User: The target is a tetratricopeptide repeat protein from Bacteroidales.

Target sequence: MYNNLGRALYDLKRFKEAAEAYGEGIKAFPNDGKLYYGRGLARNQSGDKDGACEDWHRSSELGVLQANALLPLCGENK

Starting minibinder sequence: DEEDEDEDEDEDEEEIRERIQEFLVRIIARLIQAVLEMKKNGGGDGEVADRILKLLIELLDRLSFAFMSDN

Computed backbone of the complex, before any changes:
């Protein structure tokens, strides 16, 4: 499962690879908010905070409550 | 309607799990917001707040996994 591969790479601190794995899953399942959530976390850890915030917003739109908790980290986006 | 006797439905266990998950996520979100406010008020140089934020984000992530896979 794409979610498991991304998570395993994330746990190994291979954040760019995790983001790519989640991105492949998003191509297959573009409405799975958990994939956007995971990619956002990986992008944040690799220093891509703008991409992380985009992914967290999309994850929140798809109903992932955990993404709502992370959106305040992006509150400087005005 | 008199709604304190919905006890003959076992399927509301799924609804209860969703409520518990929503409640825990809300608690963690409040804690993250409170730590961000403390960091904003300059009650230190921000290192402690950053450590607390890391722990809260990790806790949120572990709660998500706990509902997907048994621990």
């Amino acid at each position: 499962m794409y979610n498991n591969l991304g998570r395993a790479l994330y746990d190994l601190k291979r954040f760019k690879e995790a983001a790519e794995a989640y991105g492949e899953g998003i191509k297959a399942f573009p409405n799975d908010g958990k994939l956007y959530y995971g990619r956002g976390l990986a992008r944040n850890q690799s220093g891509d905070k703008d991409g992380a915030c985009e992914d967290w917003h999309r994850s929140s739109e798809l109903g992932v409550l955990q993404a709502n908790a992370l959106l305040p980290l992006c509150g400087e986006n005005k | 309607d008199e709604e304190d006797e919905d006890e003959d439905e076992d399927e509301d266990e799924e609804e209860i799990r969703e409520r518990i998950q929503e409640f825990l996520v809300r608690i963690i979100a409040r804690l993250i917001q409170a730590v961000l406010e403390m960091k904003k008020n300059g009650g230190g140089d921000g290192e402690v707040a950053d450590r607390i934020l890391k722990l809260l984000i990790e806790l949120l992530d572990r709660l998500s996994f706990a509902f997907m896979s048994d621990n």

Expert: All structures and binding effects here are computational predictions, with no experimental measurement behind them.

User: What does the first step, D61A in the binder, do?

Expert: D61A is computed to be favorable, and this design becomes the incumbent. The starting binder has no reliable placement on the target, whereas A61, on helix 2, rests against target L41. A small nonpolar side chain probably suits this leucine better than a carboxylate, which is costly to strip of water.

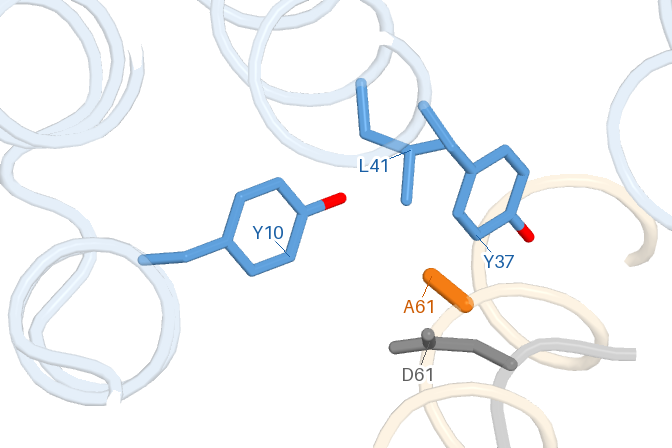
D61A is shown with the old side chain in gray, the new one in orange, and target Y10, Y37 and L41 in blue. Only one of the repeated predictions is pictured each time, with dashes for its possible hydrogen bonds; the text counts only contacts that most of the models share.

User: What about I32F with L36M?

Expert: Computed binding goes down sharply, so the incumbent stays. On binder helix 1, I32 lies against target L73, and L36 against target P72 and L73. After the changes, the binder cannot be placed with confidence. Both replacements are hydrophobic, which suggests that shape matters at this patch, though either could be responsible.

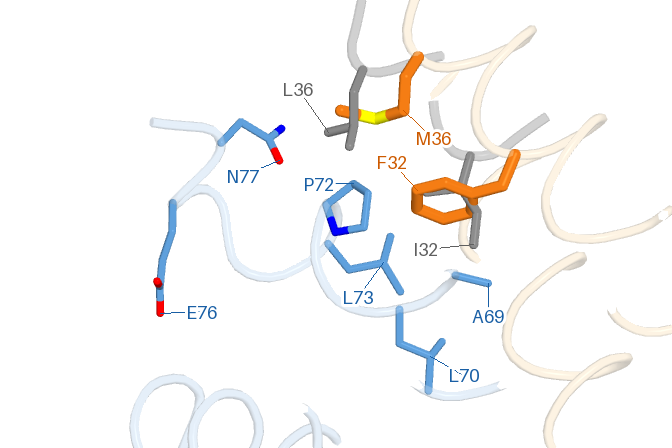
I32F and L36M appear near target A69, L70, P72 and L73.

User: How do Q21M, A29G and F65L fare together?

Expert: Expected affinity is about the same, and the changes are not kept. Binder M21 only grazes target Q66, as Q21 does, and G29 gives up most of the alanine's contact with target A69. Binder L65 keeps target Y10 and L41 and adds Y37, but loses the packing and backbone hydrogen bond that F65 makes with target R7. Binder L60 also leaves target Q66. Gains and losses may be masking each other.

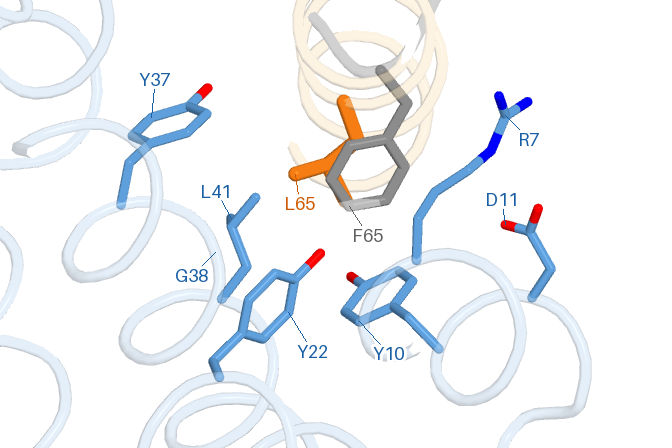
F65L is drawn with target R7, Y10, Y37 and L41.

User: And Q21F alone?

Expert: It is expected to enhance affinity and joins the incumbent. Where the glutamine on helix 1 merely brushes target Q66, F21 packs against it, plausibly because a flat ring offers a broad face to that side chain. Binder V25 gains contact with target L65, and binder S64 takes over from M68 in touching target Q66.

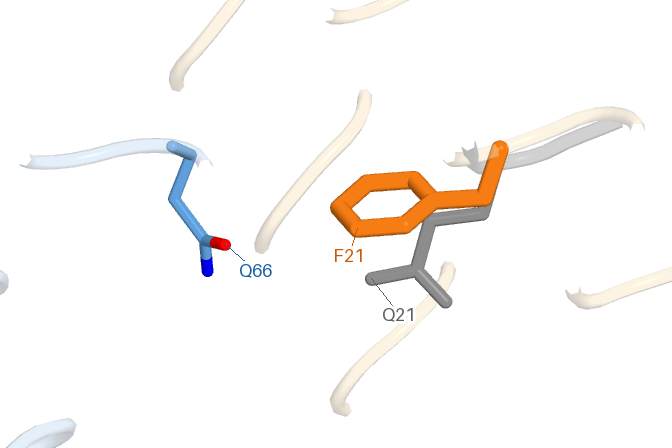
Q21F is shown beside target Q66.

User: What happens with L36F, A61V and F65W?

Expert: This step underperforms in silico and is set aside. Binder F36 makes only glancing contact with target P72 and L73, where leucine packs, while V61 still meets target L41. Binder W65 retains the phenylalanine's contacts, reaches target Y37 and hydrogen bonds to target D11, but binder E58 loses its hydrogen bond to target Y10. The added bulk may disturb the fit, though no single change can be blamed.

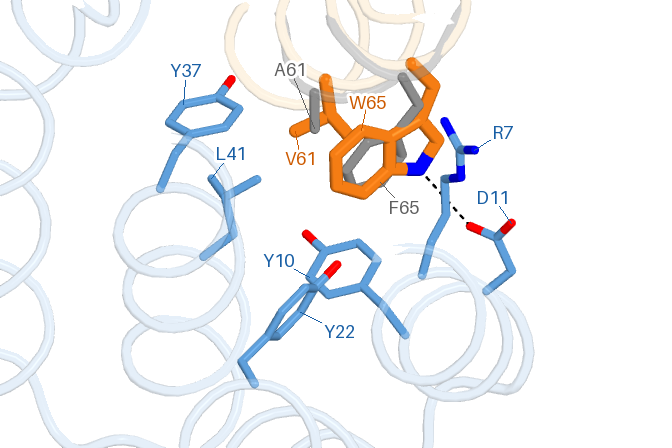
F65W and A61V appear among target R7, Y10, D11, Y37 and L41.

User: Suppose the changes are E22R, I57V and E58N.

Expert: Computed binding holds roughly level, and the incumbent stands. Binder R22 lacks the glutamate's contact with target L65. On helix 2, V57 keeps target L70 but no longer reaches L73, and N58 trades the hydrogen bond to target Y10 for faint contact with Y10 and Q45. Binder A61 gains target Y10, while binder V25 leaves target L65, and binder L60 and S64 leave target Q66. The contacts do not explain why these losses cost so little.

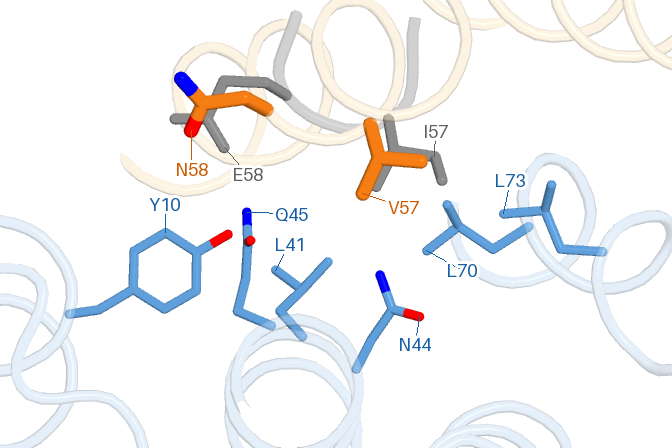
I57V and E58N are shown with target Y10, Q45, L70 and L73.

User: What does A61M do?

Expert: The result is expected to be a weaker binder, so A61 stays. Methionine keeps target L41 and also reaches target Y10, but binder E58 loses its hydrogen bond to that tyrosine. The longer side chain probably crowds this spot, so an added contact need not mean a better fit.

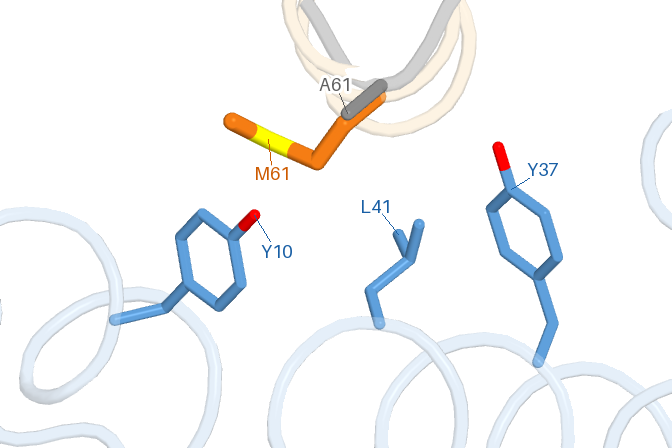
A61M is drawn beside target Y10, Y37 and L41.

User: How about F21Q, F65Y and M68N?

Expert: The combination is computed to be unfavorable and is dropped. Binder Q21 again only skims target Q66. Binder Y65 still lies against target R7 and Y10, but loses L41 and the backbone hydrogen bond to R7, while binder N68 keeps target K34 and loses Y37. A backbone hydrogen bond from binder L60 to target Y37 replaces the bond from binder S64. Undoing Q21F likely contributes, but the other changes may too.

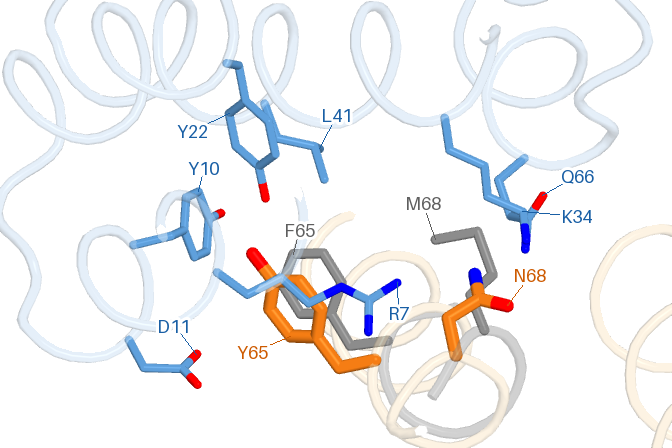
F65Y and M68N appear with target R7, Y10, K34 and L41.

User: What comes of I57M with D70S?

Expert: Predicted affinity hardly moves, and neither change is carried forward. Binder M57 meets target Q45 in place of L70 and L73, and S70 loses the aspartate's salt bridge to target K34. The binder also shifts: its V25 moves from target L65 to A69 and L70, its A29 moves from target A69 to L73, and its L36 leaves target P72. The new packing may offset the losses.

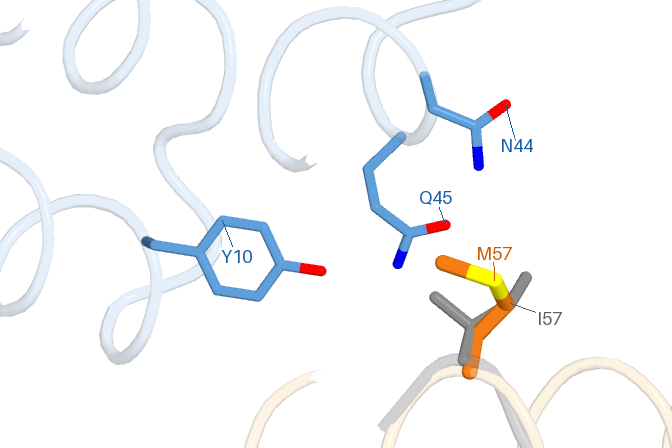
I57M is shown near target Y10, N44 and Q45, with the old binder laid onto the new pose.

User: And a step with I27A, I57V and F67Y?

Expert: It outperforms the incumbent in silico and takes its place. Binder positions 27 and 67 make no lasting target contact before or after, and V57 keeps target L70 while giving up L73. Elsewhere, binder R62 forms a salt bridge with target D11. The benefit may be indirect and cannot be assigned to one change; I57V also appears in an earlier, neutral step.

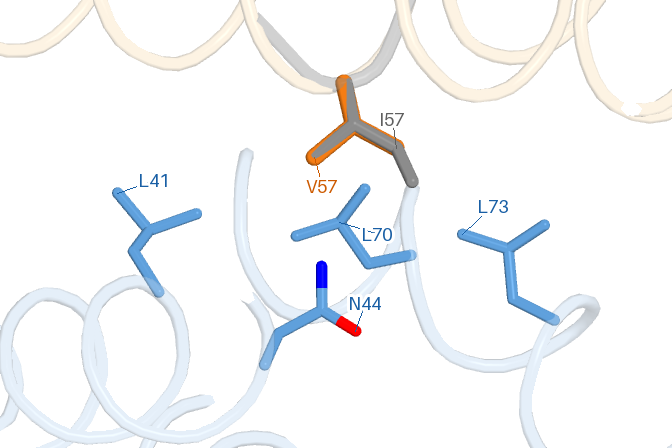
I57V is drawn with target L41, N44, L70 and L73.

User: What do L31K and M68D do?

Expert: Computed binding goes up, and both enter the incumbent. Near the end of helix 2, D68 preserves the methionine's packing against target K34 and adds a salt bridge to it, although binder R62 loses its bridge to target D11. Binder position 31 stays off the interface. Pairing a carboxylate with the target lysine is a plausible cause, but L31K is not ruled out.

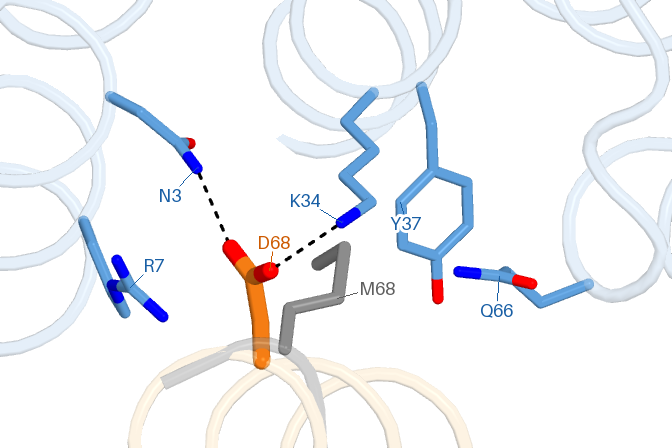
M68D appears beside target N3, R7, K34 and Y37.

User: How do F21T, I32F and L36F fare?

Expert: They are expected to reduce affinity greatly and are discarded. In the incumbent, these helix 1 positions cover target Q66, P72 and L73; the variant has no dependable binding pose. Each position has been changed in an earlier unfavorable step, and both designs with I32F lose their placement. That makes I32F suspect without isolating it.

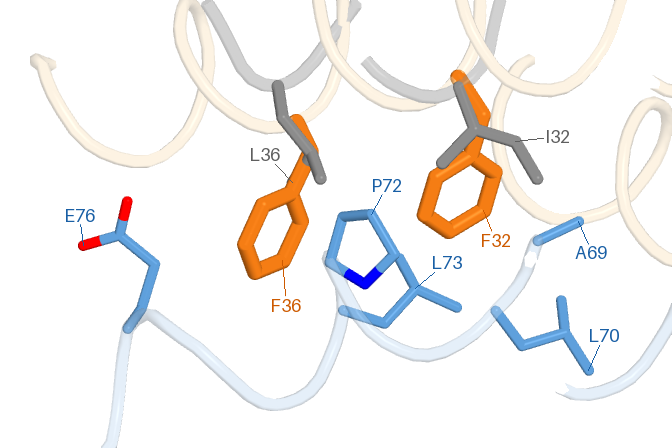
L36F and I32F are shown near target A69, P72 and L73, with the variant laid onto the earlier design's pose.

User: What about E22K, V57N and A61G?

Expert: This design is expected to be a much weaker binder, so the incumbent remains. Binder E22, V57 and A61 rest on target L65, L70 and L41 respectively, and with the changes no trustworthy pose emerges. A polar asparagine and a glycine may cover those leucines poorly, and glycine can loosen a helix, but the charge reversal could also matter.

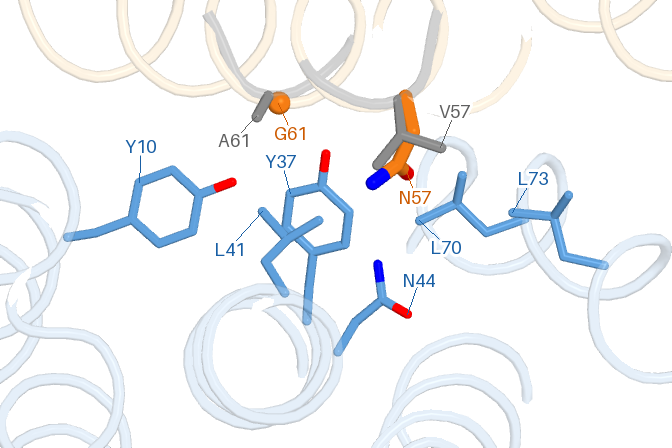
V57N and A61G appear near target Y10, L41 and L70, with the variant laid onto the earlier design's pose.

User: What is the effect of A29E with Q33K?

Expert: The pair is computed to be about neutral and is not adopted. Binder position 29 still touches target A69, and binder position 33 still touches target P72. These helix 1 sites seem to tolerate long, charged side chains, perhaps because the carbon stems pack while the tips stay in water.

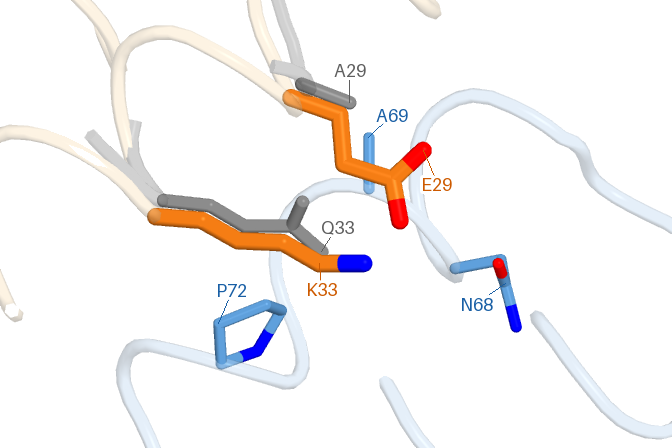
A29E and Q33K are drawn with target N68, A69 and P72.

User: And F21I alone?

Expert: It underperforms by a wide margin in silico, so F21 stays. Isoleucine makes no consistent contact with the target, leaving Q66 without the ring, and binder R26 loses target L65. Binder L60 gains a backbone hydrogen bond to target Y37, apparently without compensating. This suggests that the ring's shape and reach matter more than hydrophobicity alone.

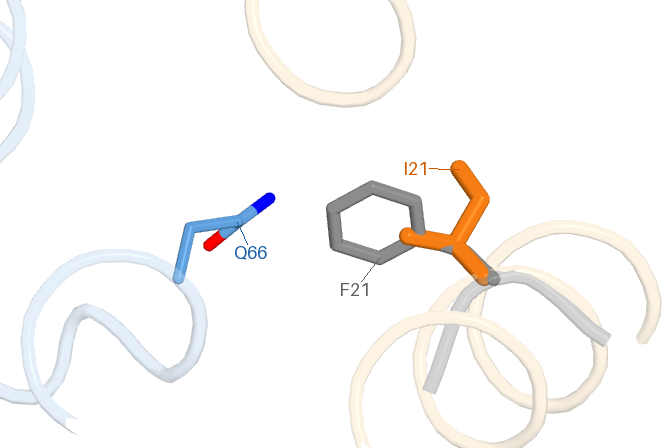
F21I is shown beside target Q66.

User: What happens with M38L and G44V?

Expert: They are expected to enhance affinity, giving a new incumbent. Neither binder position 38, in helix 1, nor 44, in the loop, has steady target contact before or after. The salt bridge between binder R62 and target D11 returns. An effect on the binder's own fold is possible, but the contacts do not show how either change helps.

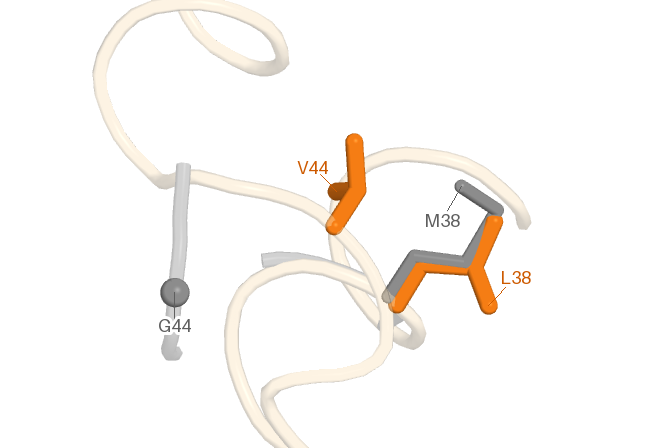
M38L and G44V are shown with no target residue close enough to be drawn.

User: Which design is best overall?

Expert: That incumbent, which far outperforms the start in silico and has a confidently predicted interface. It carries Q21F, I27A, L31K, M38L, G44V, I57V, D61A, F67Y and M68D.

Final sequence: DEEDEDEDEDEDEEEIRERIFEFLVRAIARKIQAVLELKKNGGVDGEVADRILKLLVELLARLSFAYDSDN

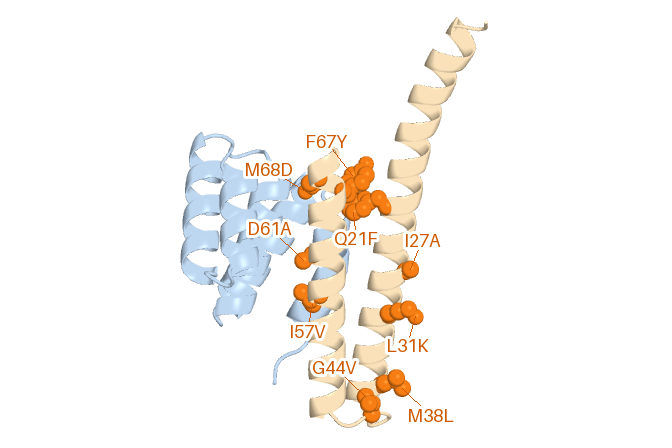
The whole final complex has the target in pale blue and the binder in pale orange, with side chains that differ from the start as orange spheres.

User: What does this target want from a binder?

Expert: The predictions favor two helices covering a leucine-rich surface. The clearest preferences, supported by single changes, are an aromatic binder F21 against target Q66 and a small, nonpolar binder A61 against target L41. Aliphatic binder V25, I32, L36, L53, V57 and L60 cover target L65, L70, P72 and L73, while binder F65 lies against target R7, Y10 and L41.

Polar partners complete the modelled interface: binder E58 and S64 hydrogen bond to target Y10 and Y37, and binder R62 and D68 pair with target D11 and K34. Binder positions 29 and 33 appear tolerant of charge.

The predictions argue against isoleucine at binder position 21 and against aspartate or methionine at 61. With less certainty, since these changes come in groups, they also disfavor phenylalanine at 32 or 36, asparagine at 57, glycine or valine at 61, and tyrosine or tryptophan at 65.